The target is an ABM domain-containing protein from Actinomycetes, and the sequence used may be a single domain of it. Its site combines two helical stretches with an adjoining loop, and the binder is a 124-residue nanobody (VHH).

Target sequence: MDNHYVVIIPIEIDDESEDAYLAMWQDGAELMAAQPGFVRASMFRTVVPGSRFTLVTVAEWETAGHWAEAMNVCPMLAQRTAVVHASGYEAIRTVLPRSEKGGTRTAG

Starting nanobody: EVQLVESGGGVVQPGGSLRLSCAASGFTFIFYLMEWVRQAPGKGPEWVSSISQLGGATLYADSVKGRFTISRDNSKNTLYLQMNSLRPEDTALYYCARGVWNPRSPGRVTSDYSSQGTLVTVSS

Modelled complex:
């Protein structure tokens, strides 16, 4: 199991600004996808009414160093219309379904 | 070295149009959000418009919405501002700027380089 560097970006944004922000996000994400060490990025919208963070980005990178270099080369932005709360994470606990949990110990 | 060179300014009558250009060199243009900023005589800088790297998002100050159109041609490393229905209040030095991440304001666009500008005068 790869322990990727995960960037999680909760976003506070007004409804009327969301479409412009998503279009800006898409341009930046496509350029980031061409950078070394990029794994994937997803934009999530809350389905829970009244949530503080109506959007959340989850981006996976092979390492923190890859992400740092990508941000130096291709700054993803931001925002005249949103407040973002980015940070980086690594997994420290993982629980799998019972069938996978009882299966192979490692793939190597 | 990073260079941004504007052109297209001049004197026009109210209601007229101008198209500004900003030629970029010395950096990988497509990787940067680009902006137009203006400064009127005796006033501070005023943000006018921004465009994302691939043109997917465009943003405008309320004072110019519906009259100005920002665009970019990444194959020519050039940023544009089409200004229509010009008003005397649009008189200013217009300059382009390269957007970058601001470590003092995470999650906000800031400009780390700008040019000398091109003068737009709207008068009878």
């Amino acid at each position: 199991m790869d322990n990727h560097y995960v960037v999680i970006i909760p976003i506070e944004i007004d409804d009327e600004s969301e479409d412009a922000y998503l279009a800006m996000w898409q341009d930046g994400a496509e350029l980031m996808a061409a950078q070394p060490g990029f794994v994937r990025a997803s934009m999530f919208r809350t389905v829970v009414p009244g949530s503080r963070f109506t959007l959340v980005t989850v981006a996976e990178w092979e390492t923190a160093g890859h992400w740092a270099e990508a941000m130096n080369v291709c700054p993803m932005l931001a925002q005249r219309t949103a407040v973002v709360h980015a940070s980086g994470y690594e997994a420290i606990r993982t629980v799998l379904p019972r069938s996978e949990k009882g299966g192979t110990r490692t793939a190597g | 070295e990073v260079q941004l060179v504007e052109s297209g300014g001049g004197v026009v009558q109210p209601g007229g149009s101008l198209r500004l250009s900003c030629a970029a060199s010395g950096f990988t243009f497509i990787f940067y959000l680009m902006e137009w900023v203006r400064q009127a005589p005796g006033k501070g800088p005023e943000w006018v418009s921004s465009i994302s790297q691939l043109g997917g998002a465009t943003l405008y100050a309320d004072s110019v919405k519906g009259r100005f159109t920002i665009s970019r041609d990444n194959s020519k490393n050039t940023l544009y501002l089409q200004m229509n229905s010009l008003r005397p209040e649009d008189t200013a030095l217009y300059y382009c700027a390269r957007g970058v991440w601001n470590p003092r304001s995470p999650g906000r666009v800031t400009s780390d380089y700008s040019s000398q500008g091109t003068l737009v005068t709207v008068s009878s």

Numbering runs sequentially along each chain and follows no antibody scheme. All structures are computed, and each outcome comes from comparing predicted interfaces, not from measurement.

In the starting design, binder S52 and the backbone of L54, G55 and G56 hydrogen bond to target D27. Binder L33, S52, A57 and L59 gather around target M24 on the same helix. Target R80 forms a salt bridge with binder E35 and rests against binder W47, while binder F31, W101 and V109 meet the target between M71 and L77. Each mutant is made from the best design so far and judged against it.

With A57→Y, the predicted association of the binder with the target seems to deteriorate. Binder A57 sits against target A23 and M24, whereas the tyrosine mutant cannot be placed reliably on the target. A phenol ring probably needs more room than this close approach to the helix allows.

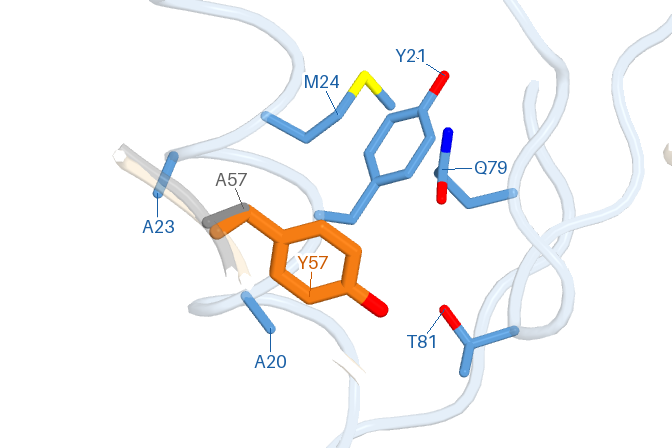
A57→Y near target A20, A23 and M24, with the old side chain in gray, the new one in orange and target residues in blue. These views use one predicted model apiece and draw its polar contacts as dashes; the text follows the consensus of the predictions, so the two can differ.

If L54→P is tested, it is predicted to come out behind the starting design. Binder L54 leans on target D27 and hydrogen bonds to it through the backbone. Proline has no amide hydrogen to donate and restricts the shape of a turn, either of which could explain why no dependable binding geometry emerges.

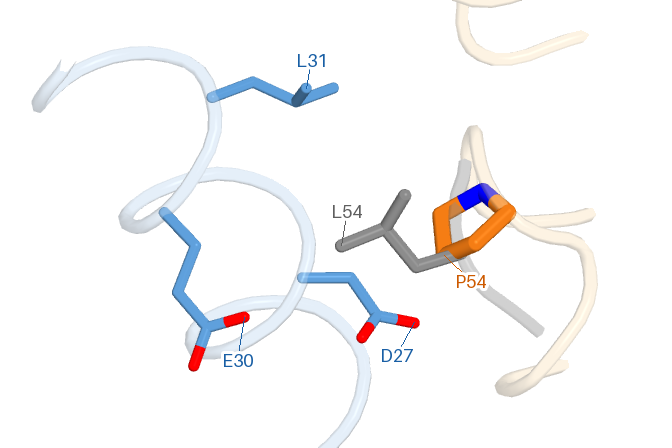
L54→P beside target D27, E30 and L31.

It would seem that L59→E leaves predicted affinity for the target lower. Binder L59 makes a hydrophobic contact with target M24, and the mutant's position on the target is uncertain. The likely cost is putting a charge against methionine, which the nearby target R80 apparently does not offset.

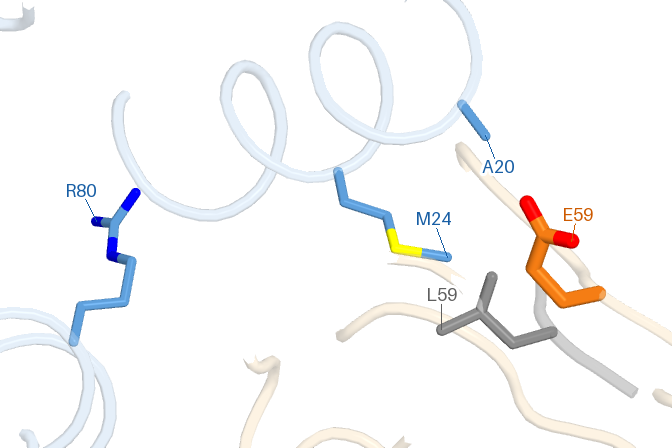
L59→E with target A20, M24 and R80.

The computed effect of V109→T on target engagement is about neutral, and the starting design is kept. Binder V109 touches target L77, while threonine, similar in shape but more polar, finds no lasting partner. This suggests that the valine's contact contributes little in this design.

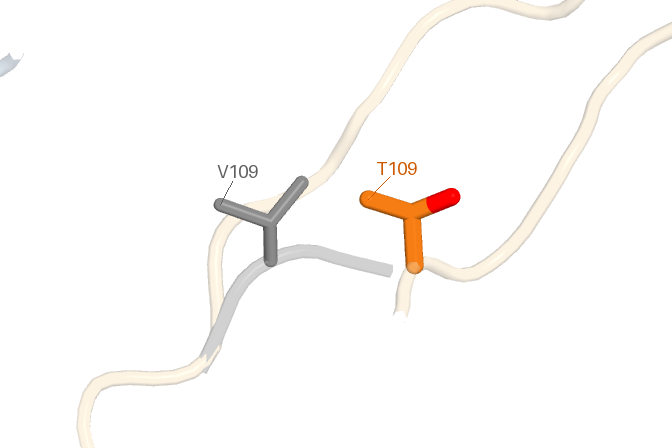
V109→T, with the old binder laid onto the new pose and no target residue close enough to draw.

For the L54→H mutant, we'd expect binding to be weaker than that of the best design so far. The leucine's contacts with target D27 give way to a poorly defined complex. Histidine keeps the amide hydrogen that proline lacks, so losing that donor cannot account for both results. The turn may also depend on the shape of leucine itself.

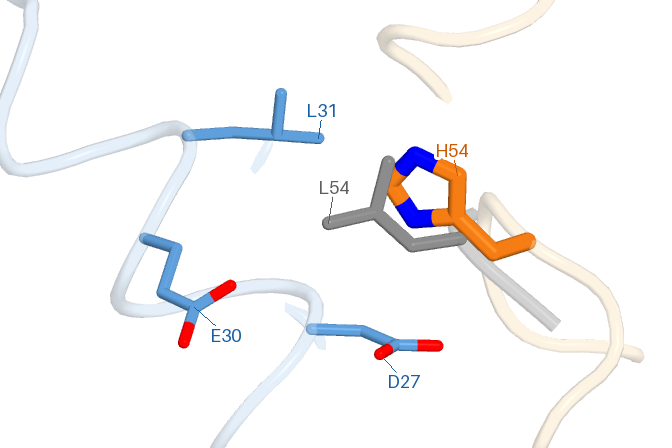
L54→H beside target D27, E30 and L31.

If S52→Y is introduced, the predicted verdict for binding is impairment. Binder S52 tucks against target M24 and D27 and hydrogen bonds to the aspartate; with tyrosine, no convincing arrangement is found. Both residues carry a hydroxyl, but tyrosine holds it at the far end of a ring that presumably cannot fit here.

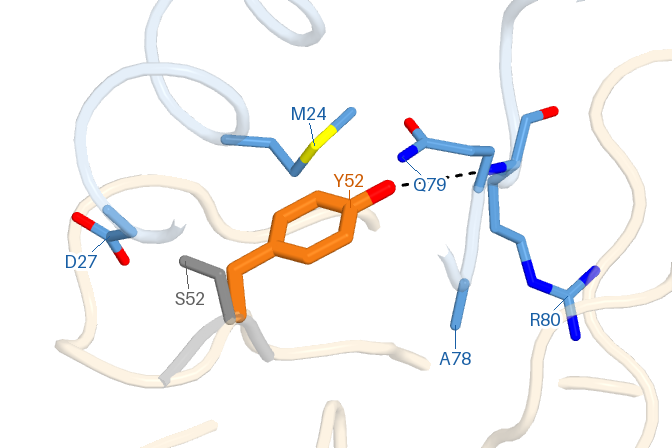
S52→Y among target M24, D27, A78, Q79 and R80.

With P106→V, the modelled association seems to hold, though the change is not carried forward. Binder P106 only grazes target V84. In the mutant the binder shifts, the valine brushes target S17, and binder W101 loses its contact with target M76. Position 106 looks peripheral with either side chain.

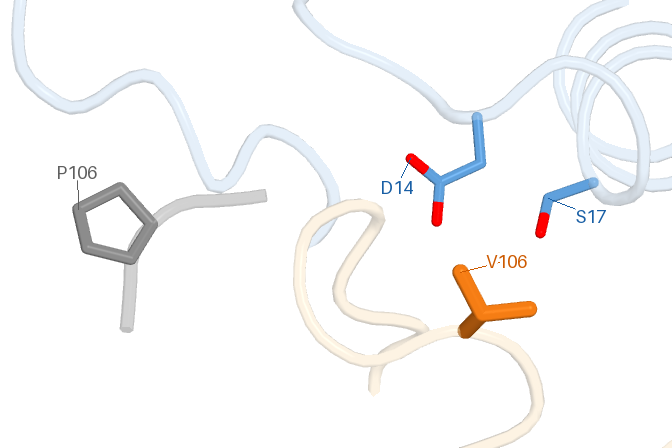
P106→V near target D14 and S17, with the old binder laid onto the new pose.

Put to the test, G56→Y is expected to fall behind the starting design. Binder G56 is part of the turn whose backbone binds target D27, and the tyrosine mutant has no trustworthy placement. Glycine can adopt backbone angles that other residues find costly, so the change may distort the turn, or the ring may simply crowd the helix.

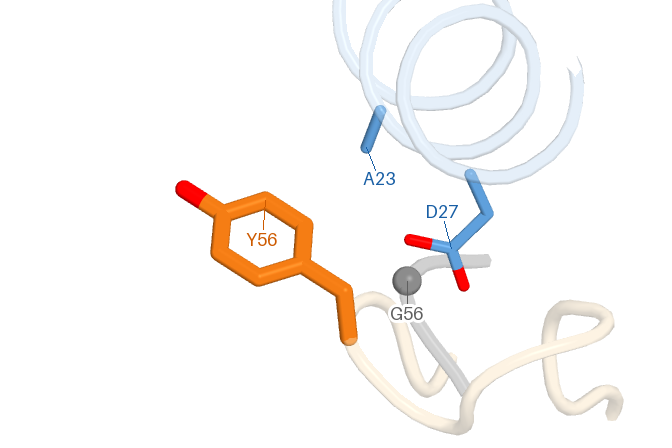
G56→Y next to target A23 and D27.

S52→H appears to leave computed affinity far lower. The serine's hydrogen bond to target D27 and its fit against target M24 have no clear counterpart, because the mutant does not settle credibly on the site. As with tyrosine, a ring is probably too large for this space, even one able to form hydrogen bonds.

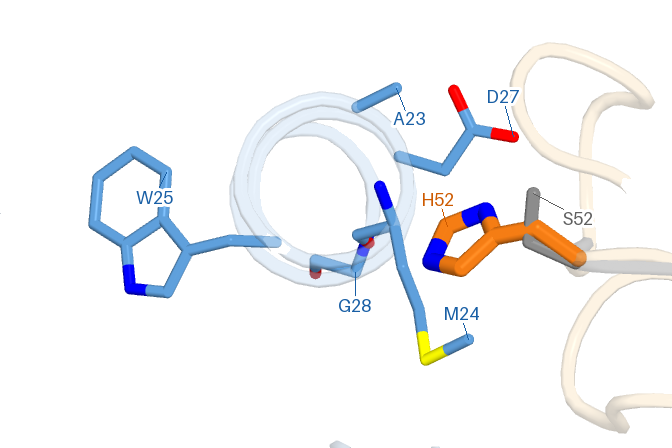
S52→H laid onto the earlier design's pose, with target A23, M24, W25, D27 and G28.

The predicted effect of W101→V is reduced engagement of the target. Binder W101 lies against target M71 and M76, and with valine the docking becomes doubtful. Flexible methionine side chains pack well on a broad aromatic face, which a short, branched residue is unlikely to replace.

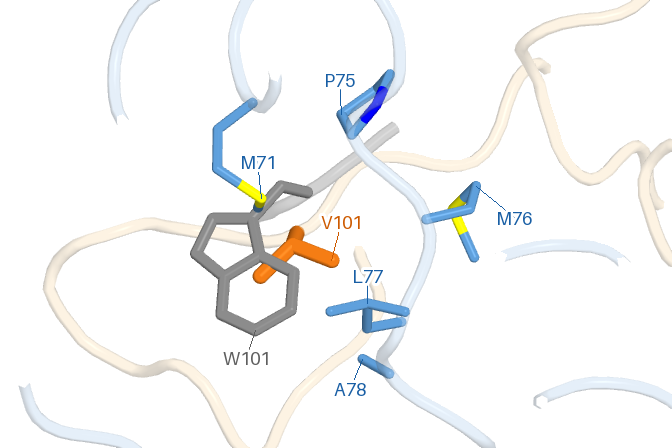
W101→V with target M71, P75, M76, L77 and A78.

For the A57→G mutant, we'd expect stronger binding than the starting design's, and it becomes the best design so far. Where alanine presses on target A23 and M24, glycine only skims them and D27, and binder L59 gains a contact with target A20. Removing the methyl group may let this part of the binder settle better along the helix. That reading also fits the setback with tyrosine.

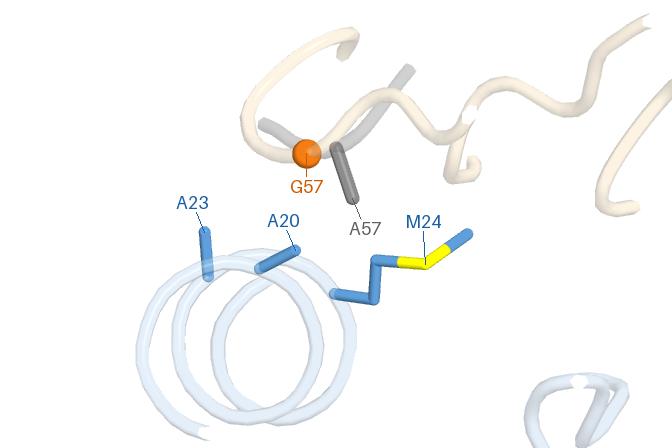
A57→G beside target A20, A23 and M24.

If F31→N is added to the G57 design, the prediction for binding is improvement, and both changes go forward. In that design, binder F31 rests on target L31 and V73. Asparagine instead hydrogen bonds to the backbone of target V73 and lies against C74, while binder Q53 gains a hydrogen bond to the backbone of target P75. Backbone groups are often left unpaired where a helix runs into a loop, so a small amide plausibly suits this spot better than a phenyl ring.

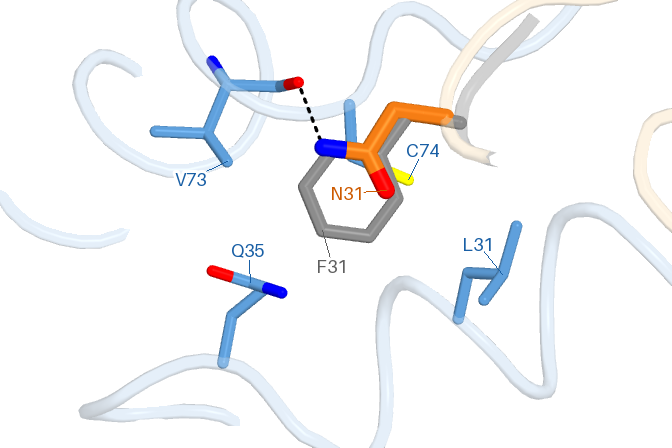
Binder F31→N with target L31, Q35, V73 and C74.

With W101→F, the modelled association seems to weaken relative to the design carrying N31 and G57. There, binder W101 contacts target W67 and M71. Phenylalanine keeps target M71 and meets P75 and M76, but loses W67. These contacts alone do not explain the decline, although together with the valine result it suggests that the larger indole fills this surface better.

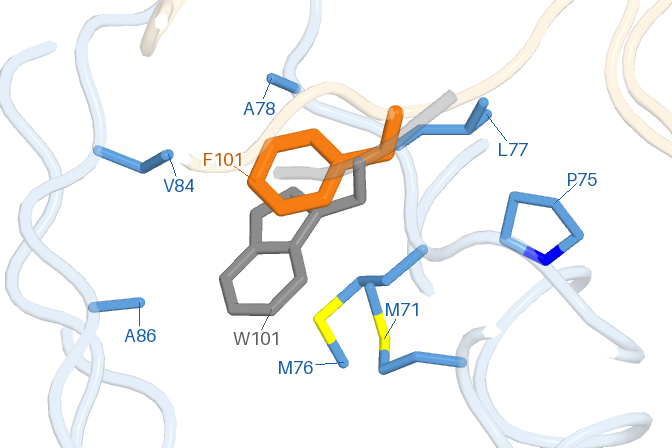
W101→F among target M71, P75, M76, L77 and V84.

If S52→R is tested, it is predicted to come out far behind the best design so far. Serine still bonds to target D27 and touches M24 in that design, while the arginine mutant yields no reliable complex. A positive charge might seem a natural partner for aspartate, but the simplest reading is that arginine, like tyrosine and histidine, does not fit.

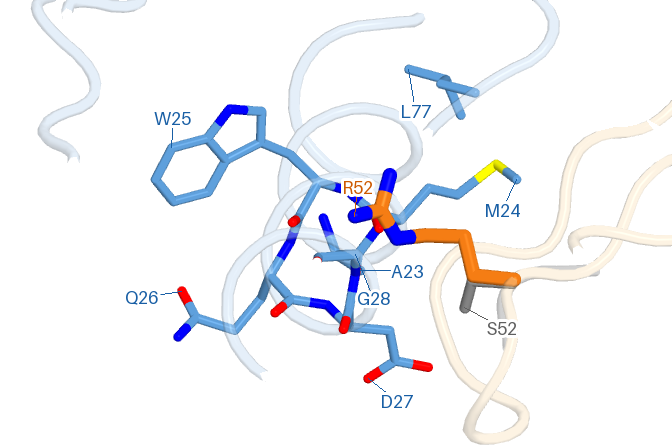
S52→R laid onto the earlier design's pose, with target M24, D27, G28 and L77.

It would seem that G57→W leaves predicted affinity far lower. Binder G57 passes lightly over target A20, A23, M24 and D27, and with tryptophan the binder's placement is unresolved. The results here follow size, with glycine ahead of alanine and both aromatic residues unfavorable, which points to very little clearance above the helix.

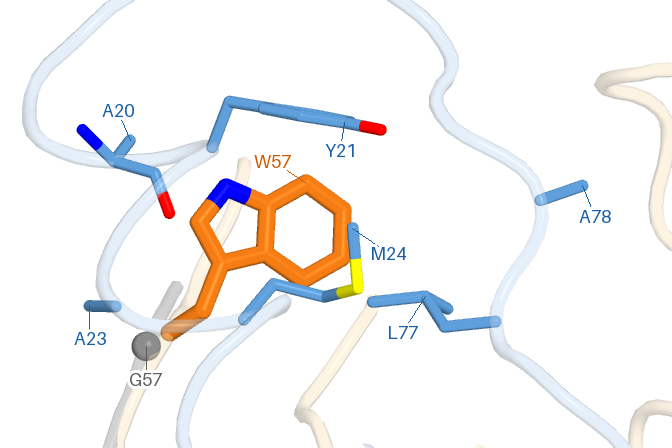
G57→W near target A20, Y21, A23, M24, L77 and A78.

The computed effect of G99→Q is improved engagement over the best design so far, and the change is kept. Binder G99 makes only glancing contact with target P75, whereas glutamine reaches target L77 and lies against it. No hydrogen bond to the target is seen for the new amide, so the gain probably comes from filling space beside the loop.

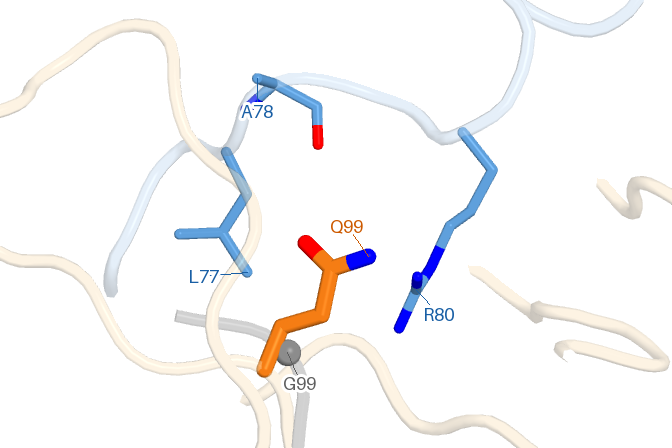
G99→Q with target L77, A78 and R80.

The best design overall is F31→N + A57→G + G99→Q. It is predicted to bind far better than the starting nanobody, although confidence in its modelled interface is only moderate.

Final nanobody: EVQLVESGGGVVQPGGSLRLSCAASGFTFINYLMEWVRQAPGKGPEWVSSISQLGGGTLYADSVKGRFTISRDNSKNTLYLQMNSLRPEDTALYYCARQVWNPRSPGRVTSDYSSQGTLVTVSS

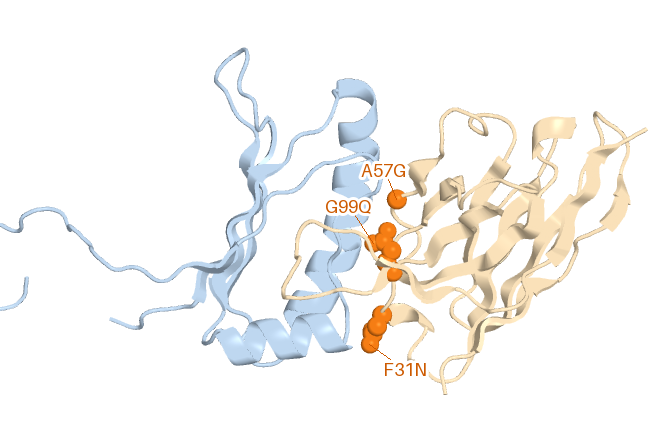
The whole final complex, with the target in pale blue, the binder in pale orange and the side chains that differ from the start as orange spheres.

The predictions favor a binder that stays compact against the target helix bearing A23, M24 and D27. That means serine at binder position 52, glycine at 56 and 57, and leucine at 54, with the backbone of 54 to 56 hydrogen bonding to target D27. Leucine at binder 59 supplies a nonpolar partner for target A20, M24 and T81. Target R80 is held by a salt bridge from binder E35, a hydrogen bond from S111 and packing from W47 and V109, though no mutant tests the first three.

Along the target stretch from M71 to L77, the predictions favor more reach: tryptophan at binder 101 for a broad hydrophobic face, glutamine at 99 to meet target L77, and a smaller, polar asparagine at 31 to pair with the backbone of target V73. They argue against bulky residues at binder 52, 56 or 57, proline or histidine at 54, glutamate at 59, and a smaller side chain at 101.